# Designing a minibinder for cytochrome c

Our target is cytochrome c from Pseudomonadota.

Target sequence: MRHMMLVLSLLLPATLAQAQPPAPPQDTRQLVSMPDLPRSLMRSDMQDHLLALNEIIGHLAENKFDAAAETAEKRMGQSSMGKHAYIARGQGPGRFMPDTMRQMGWNMHDAATEFARVAKSGDQAKSLAALQQVTSSCAACHMSFRTR

Starting binder: MKTSPEFREALRRFAESGSNEDFIALAEAAGLSPEQMAVIGRIDYWATDDDPEVRAAIKEFLDENDDEDDGFSPEALEELYERLKEILRRRAQ

Computed backbone of the complex, before any changes:
């Protein structure tokens, strides 16, 4: 008489145990909480700053130093501060930043204005050194803080 | 370059009130001036809420620059900027 029921029970399941994928690298950045409006304004600024950096590099590559300076000052420099004041009505991203993050933001705006001043000299090496200070300011903040 | 009388008056009103409306007016009076907007970035009260130390520093600056004549020199604005920067640098530590 057949004992096939015991053999059938031993066939389930024949799946190979898959190793779990490695955990993502641990994110050690400080989470910063913002309401939707200031967070959207800050994200829009971060995207515009990346576009501005790309344009600045393009202008420097073509020796258009005045155009590089104008782009930097208008979109990233001290002149760009407060551009959301009417929409934000005191709810700007800076209000929700830790003091150290806000300081890094000011340092970036100051570095961009300094780049604009230096770029007007028409010196490519000095312009690139000043631009590196701008991008160092970006990196300092992005390596320390996250909004999600 | 010298600021306009409008920026001086807006700065005085904000220092007295600390209000959001007066901050917006101050930012509008600064326009696209890098020197004035640098000061605005240090005054950003929405991140430091009711900051009596910052407002007192502005009042002292206004008293020290009590010229009838309207605007601030770039040197005066640089001094205000550095005072505000130092206040907030100490808090970041």
């Amino acid at each position: 008489m057949r004992h096939m029921m015991l053999v059938l029970s031993l066939l389930l399941p024949a799946t190979l145990a898959q190793a779990q994928p490695p955990a993502p690298p641990q994110d050690t950045r400080q989470l910063v909480s913002m309401p939707d409006l200031p967070r959207s304004l800050m994200r829009s600024d971060m995207q515009d700053h990346l576009l501005a950096l790309n344009e600045i590099i393009g202008h420097l590559a073509e020796n258009k130093f005045d155009a590089a300076a104008e782009t930097a000052e208008k979109r990233m420099g001290q002149s760009s501060m407060g551009k959301h004041a009417y929409i934000a009505r005191g709810q700007g991203p800076g209000r929700f930043m830790p003091d150290t993050m806000r300081q890094m933001g000011w340092n970036m705006h100051d570095a961009a204005t300094e780049f604009a001043r230096v770029a007007k000299s028409g010196d490519q090496a000095k312009s690139l050194a000043a631009l590196q200070q701008v991008t160092s300011s970006c990196a300092a903040c992005h390596m320390s803080f996250r909004t999600r | 370059m010298k600021t306009s009388p409008e920026f001086r008056e807006a700065l005085r009103r904000f220092a007295e009130s600390g209000s959001n409306e007066d901050f917006i007016a101050l930012a509008e009076a600064a326009g696209l001036s890098p020197e004035q907007m640098a000061v605005i970035g240090r005054i950003d009260y929405w991140a430091t809420d009711d900051d009596p130390e910052v407002r007192a520093a502005i009042k002292e600056f206004l008293d020290e620059n009590d010229d009838e004549d309207d605007g601030f020199s770039p040197e005066a604005l640089e001094e205000l900027y550095e005072r505000l920067k130092e206040i907030l640098r100490r808090r970041a530590q």

Every structure and binding effect we discuss is a computational prediction, not a laboratory measurement.

## Round 1

We begin with Met37→Ile + Ala38→His + Ala47→Glu. In the binder's third helix, Met37 rests against target Ser79 and Gly82, and Ala38 against target Gln78. Ala47, in the following loop, has no steady partner.

The binder with these mutations is predicted to underperform the starting design, which remains our parent sequence. It cannot be placed reliably on the target, so we have no new contacts to read. A branched isoleucine or a bulky histidine may fit poorly against the target's helix, but we cannot separate the three changes.

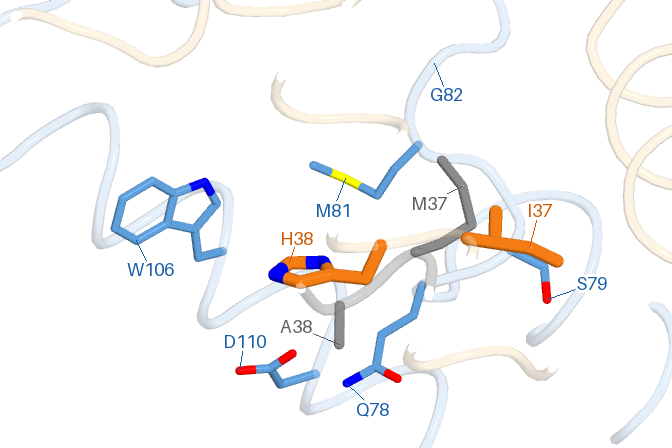
Met37→Ile + Ala38→His near target Gln78, Ser79 and Gly82, with old side chains in gray, new ones in orange and target residues in blue. Only one of the repeated predictions is pictured each time, with dashes for its possible hydrogen bonds; the text goes by what most predictions agree on, which may be fewer bonds.

## Round 2

Next comes Ala38→Arg + Ala47→Phe. Again we replace the alanine beside target Gln78 and the loop alanine that has no regular contact.

Binding to the target drops, per the model, and the binder's position is uncertain. Both replacements at 38 are much larger than alanine, so space beside Gln78 may be limited, although position 47 also changes each time.

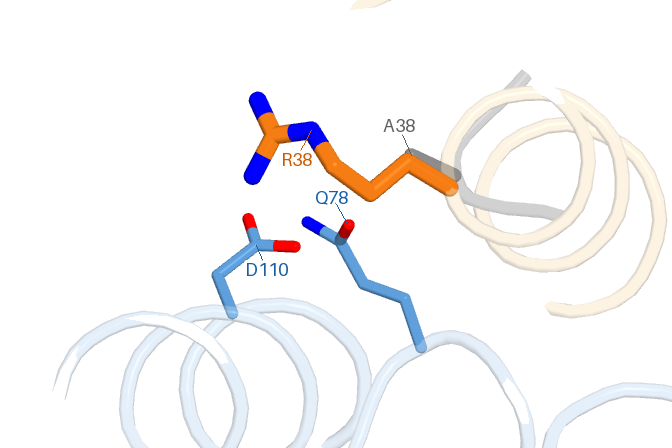
Ala38→Arg, overlaid on the parent's pose, with target Gln78 and Asp110.

## Round 3

Now consider Arg42→Glu + Tyr45→Met, both in the third helix. Arg42 lies against target Trp106 and forms a salt bridge with target Asp110, while Tyr45 only grazes target Arg95.

In the prediction, this pair appears to compromise binding, and no trustworthy arrangement emerges. Glutamate could bring a negative charge near Asp110, which would repel it. Losing the tyrosine ring may also matter.

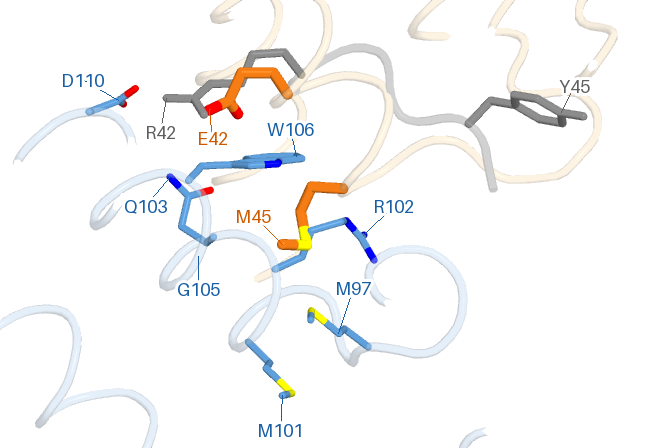
Arg42→Glu + Tyr45→Met, overlaid on the parent's pose, with target Arg102, Trp106 and Asp110.

## Round 4

Here we have Gly41→Val + Ala47→Leu. The backbone of Gly41, in the third helix, hydrogen-bonds to target Trp106. Ala47 still has no settled partner.

If the binder takes on these mutations, its engagement with the target is expected to be impaired. The model finds no dependable fit. Glycine lets a helix approach another surface very closely, and valine may prop the two apart.

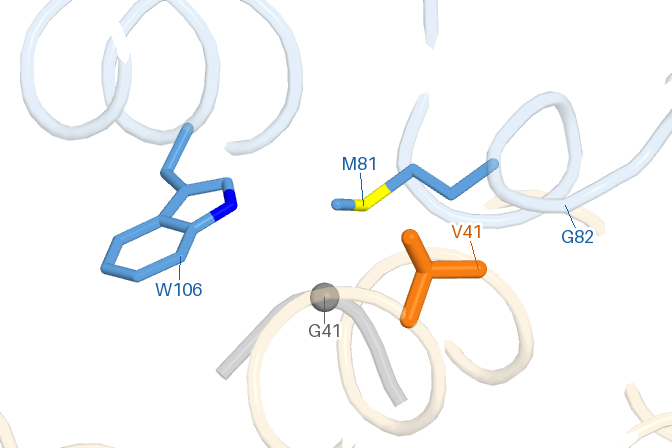
Gly41→Val, overlaid on the parent's pose, with target Met81, Gly82 and Trp106.

## Round 5

We turn to Ala47→Arg + Lys85→Pro. Ala47 makes no lasting contact, and Lys85, in the binder's fifth helix, just brushes target Gln103.

Following these mutations, the modelled complex shows impaired binding and an unresolved orientation. The old contacts explain little. Arginine might be repelled by target Arg95, or proline might distort the helix at this spot. We still have our original parent sequence.

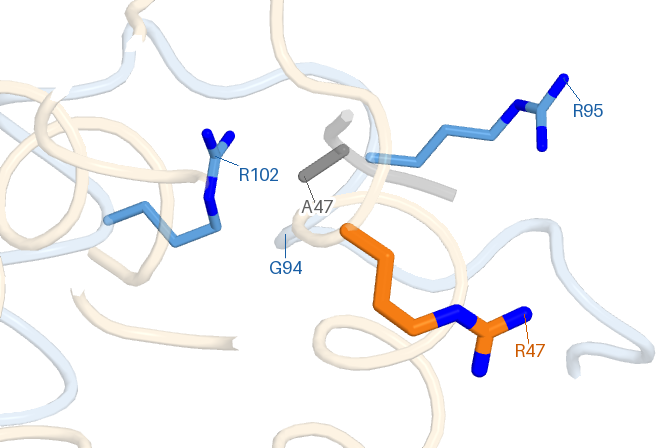
Ala47→Arg, overlaid on the parent's pose, with target Gly94, Arg95 and Arg102.

## Round 6

Take Pro34→Asn + Arg42→Ala + Trp46→Glu, all in the third helix. Pro34 skims target Glu73, Gln78 and Ser79. Arg42 contacts target Trp106 and pairs with target Asp110, and Trp46 has no consistent partner.

The binder with this trio is predicted to outbind the parent sequence, so all three mutations carry forward.

Asn34 sits against target Ser79 and hydrogen-bonds to it. Ala42 keeps the Trp106 contact without the salt bridge, and Glu46 lightly touches target Arg102 and Trp106. Notice also the binder's Tyr45, which now nestles against target Met81 and Trp106 and hydrogen-bonds to target His109. Meanwhile, binder Asn20 loses its hydrogen bond to the backbone of target Gly90.

Perhaps removing bulky side chains lets the helix settle and brings the tyrosine into play. No single mutation can take the credit, but the prediction can evidently improve without Arg42's salt bridge.

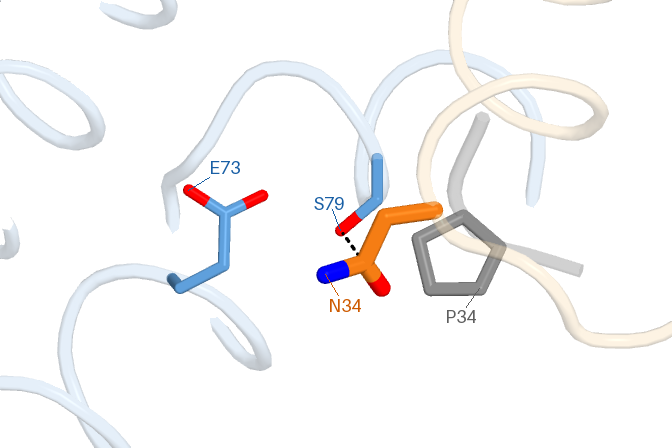
Pro34→Asn, with the old binder overlaid on the new pose, beside target Glu73 and Ser79.

## Round 7

Our next pair is Tyr45→Asp + Tyr81→Met. Binder Tyr45 now contacts target Met81, Arg102, Gly105 and Trp106, with hydrogen bonds to Arg102 and His109. Binder Tyr81, in the fifth helix, lies against target Gln78, Met81 and Trp106 and hydrogen-bonds to Trp106 and Asp110.

Binding falls sharply, per the model, and no credible complex forms. Tyrosine offers both a broad ring for packing and a hydroxyl for hydrogen bonding. Neither replacement supplies that combination, which probably leaves the patch around Trp106 poorly covered.

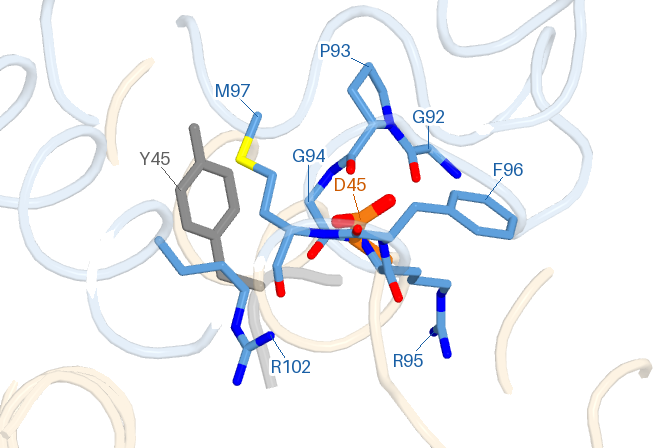
Tyr45→Asp, overlaid on the parent's pose, with target Arg95, Phe96, Met97 and Arg102.

## Round 8

In the fifth helix, we try Lys85→Ser + Arg91→Trp. Lys85 now lies along target Trp106 and forms a salt bridge with target Asp110. Arg91 has only a glancing contact with target Asp99.

These mutations appear to compromise predicted binding severely, leaving the binder without a clear placement. Serine is uncharged and too short to cover the tryptophan as lysine does, which is a plausible cause. The large new ring at 91 may contribute too.

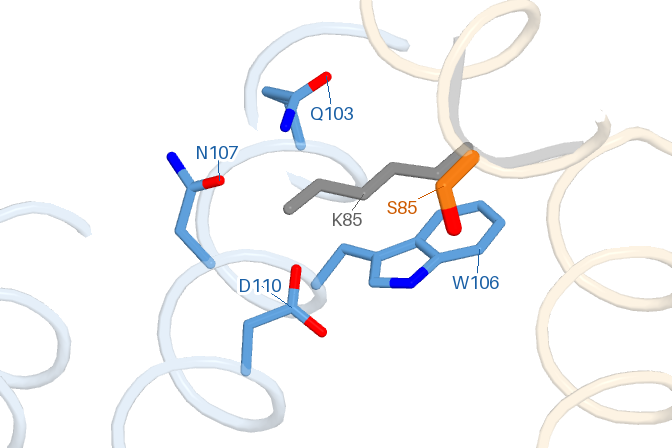
Lys85→Ser, overlaid on the parent's pose, with target Gln103, Trp106, Asn107 and Asp110.

## Round 9

Now we combine Ile24→Pro + Gly41→Val + Asp44→Thr. Ile24, in the second helix, leans on target Arg89. In the third helix, Gly41 grazes target Met81 and Gly82, and Asp44 forms a salt bridge with target Arg95.

If the binder takes on all three, its engagement is predicted to be greatly impaired. Its docking is uncertain, and we have several suspects: proline may bend the second helix, valine may again crowd the target, and threonine lacks the charge to pair with arginine.

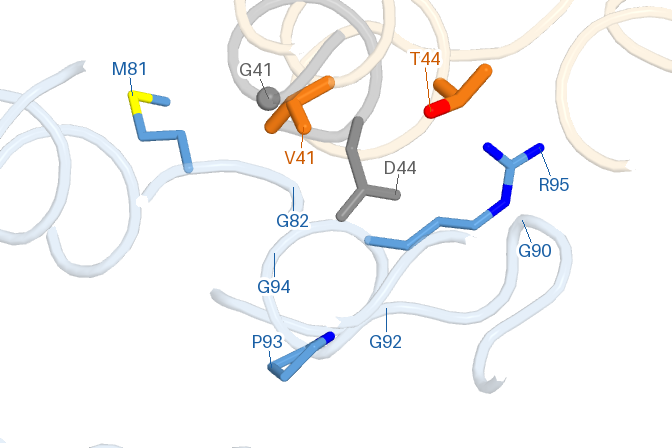
Gly41→Val + Asp44→Thr, with target Met81, Gly82, Gly94 and Arg95.

## Round 10

Consider Ala27→Met + Ala42→Val. Ala27, in the second helix, is in marginal contact with target Ala85, while Ala42 sits against target Trp106.

Following these mutations, the modelled complex shows much weaker binding, with no well-defined geometry. Both add hydrophobic bulk, which helps only where there is room for it. Valine also branches right beside the backbone, and that may be awkward against the flat tryptophan ring.

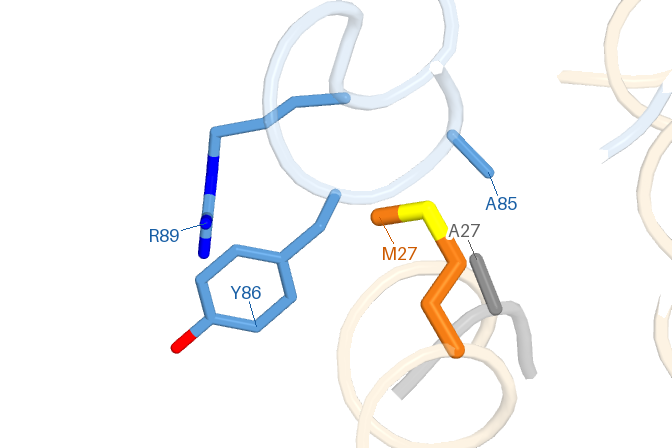
Ala27→Met, with target Ala85, Tyr86 and Arg89.

## Round 11

Next is Asn20→Glu + Asp44→Tyr + Ala47→Glu. Asn20, in the second helix, hydrogen-bonds to the backbone of target Arg89. Asp44 pairs with target Arg95, which Ala47 now touches faintly.

This binder is predicted to underperform the parent sequence by a wide margin, and we cannot trust its placement. Glutamate lacks asparagine's hydrogen-bond donor, and tyrosine, like threonine before it, removes the charge at 44. Extra acids elsewhere do not seem to compensate, perhaps because they are not positioned to pair with the target's arginines.

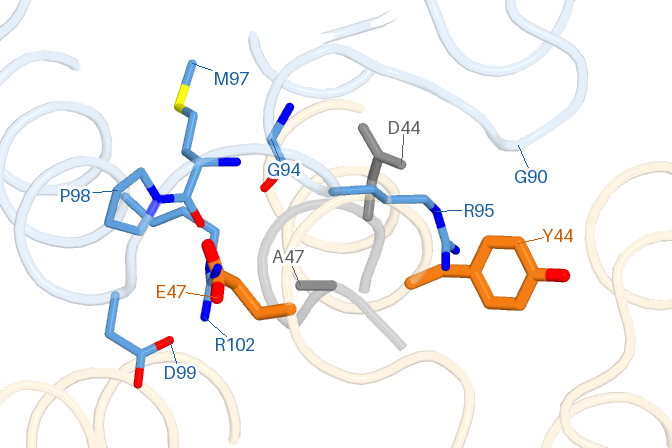
Asp44→Tyr + Ala47→Glu, overlaid on the parent's pose, with target Arg95, Asp99 and Arg102.

## Round 12

We move to Gly41→Ile + Asp49→Tyr. Gly41 skims target Met81 and Gly82, and Asp49, in the loop, has slight contact with target Arg95.

Binding drops steeply, per the model, and the binder finds no convincing seat. Every variant with a branched residue at 41 has fared worse, which suggests a tight gap, though none changes that position alone. Removing an acid near Arg95 could add to the loss.

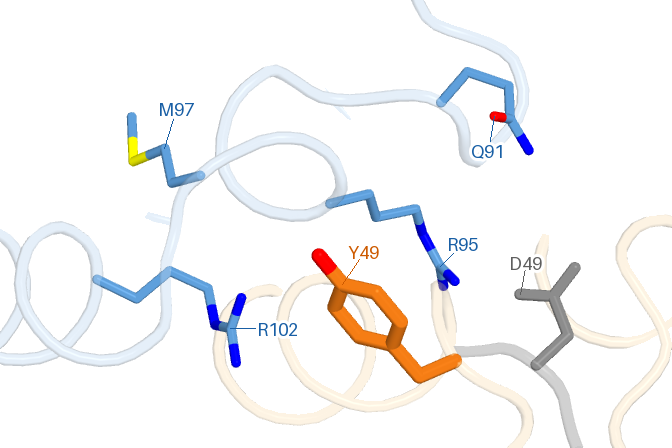
Asp49→Tyr, overlaid on the parent's pose, with target Gln91, Arg95, Met97 and Arg102.

## Round 13

Here the pair is Ala42→Asn + Arg91→His. Ala42 rests on target Trp106, and Arg91 only brushes target Asp99.

In the prediction, these mutations appear to weaken binding drastically, and the arrangement is again unreliable. Asparagine may be too bulky or polar for the spot alanine fills. Still, both replacements of Arg91 also accompany large losses, so it may matter more than its faint contact suggests. The parent sequence remains the one from round 6.

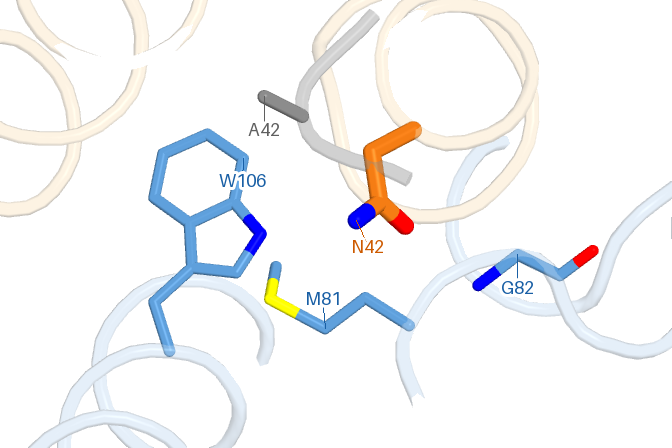
Ala42→Asn, with target Met81, Gly82 and Trp106.

## Round 14

Now take Ile24→Glu + Met37→Leu. Ile24 lies against target Arg89, and Met37 against target Ser79 and Gly82.

If the binder takes on this pair, its engagement is predicted to be greatly enhanced, and we have a new parent sequence.

Glu24 contacts target Ala88 and hydrogen-bonds to its backbone. You might expect a salt bridge with Arg89, but instead the binder's Phe23 comes to rest against that arginine. Leu37 keeps the Ser79 contact and gives up Gly82. The gain may come from a better seating of the second helix along this target loop, although the two mutations arrive together.

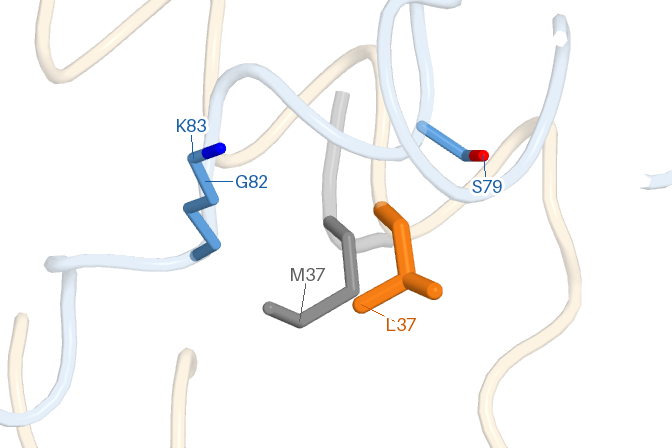
Met37→Leu, with target Ser79, Gly82 and Lys83.

## Round 15

We come to Leu37→Met + Leu84→Pro. Leu37 sits against target Ser79, and Leu84, in the fifth helix, grazes target Trp106.

Following these mutations, the modelled complex shows improved binding, and both are kept.

The restored Met37 still contacts Ser79, and Pro84 still only grazes Trp106, so local contacts do not explain the gain. Elsewhere, binder Asn20 gains a hydrogen bond to target Arg89, and binder Asp44 forms a salt bridge with it. Binder Tyr45 loses its hydrogen bonds to target Arg102 and His109. Proline may shift the helices enough to favor this trade, but that is an inference.

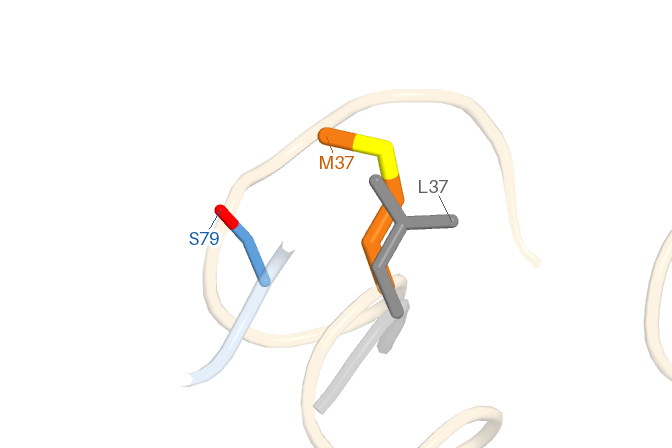
Leu37→Met, with target Ser79.

## What this target wants

Round 15 gives our best design, predicted to bind far better than the start and with a confidently modelled interface. It carries Ile24→Glu + Pro34→Asn + Arg42→Ala + Trp46→Glu + Leu84→Pro.

Final binder: MKTSPEFREALRRFAESGSNEDFEALAEAAGLSNEQMAVIGAIDYEATDDDPEVRAAIKEFLDENDDEDDGFSPEALEELYERPKEILRRRAQ

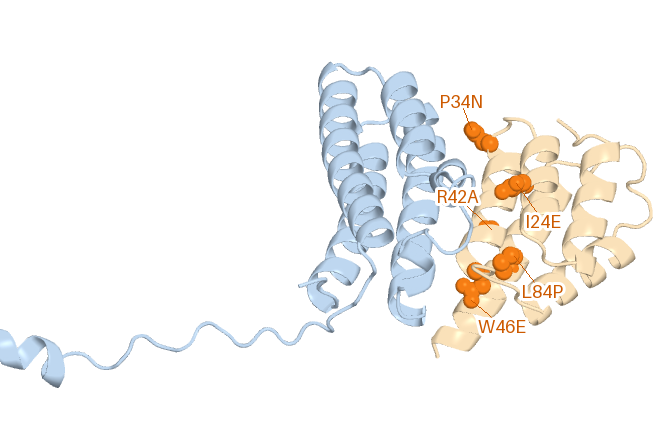
The final complex, with the target in pale blue, the binder in pale orange and side chains that differ from the start as orange spheres.

So what do the predictions favor? Since mutations always come in groups, we are reading patterns. At the center, they favor surrounding target Trp106 with aromatic and nonpolar surface from binder Tyr45, Tyr81 and Leu88, plus a small Ala42. Binder Lys85 lies along the same ring and pairs with target Asp110.

Around that center, they favor acids that reach the target's arginines: binder Asp44 with Arg89, Glu46 with Arg102, and Asp49 with Arg95. Target Arg89 also takes a hydrogen bond from binder Asn20 and packing from Phe23. Along the target's Gln78 and Ser79, the binder uses a small Ala38, Asn34, and methionine or leucine at 37. Some charges remain mismatched, with binder Glu46 near target Asp99 and binder Arg91 near target Arg102.

The predictions disfavor variants that enlarge binder positions 38 or 41, replace Ala42 with valine or asparagine, remove the charge at 44 or 85, or give up the central tyrosines. Proline depends on context, appearing in an improved design at 84 and in poorer ones at 24 and 85. Above all, the predictions favor a close fit around target Trp106, with complementary charges at its rim.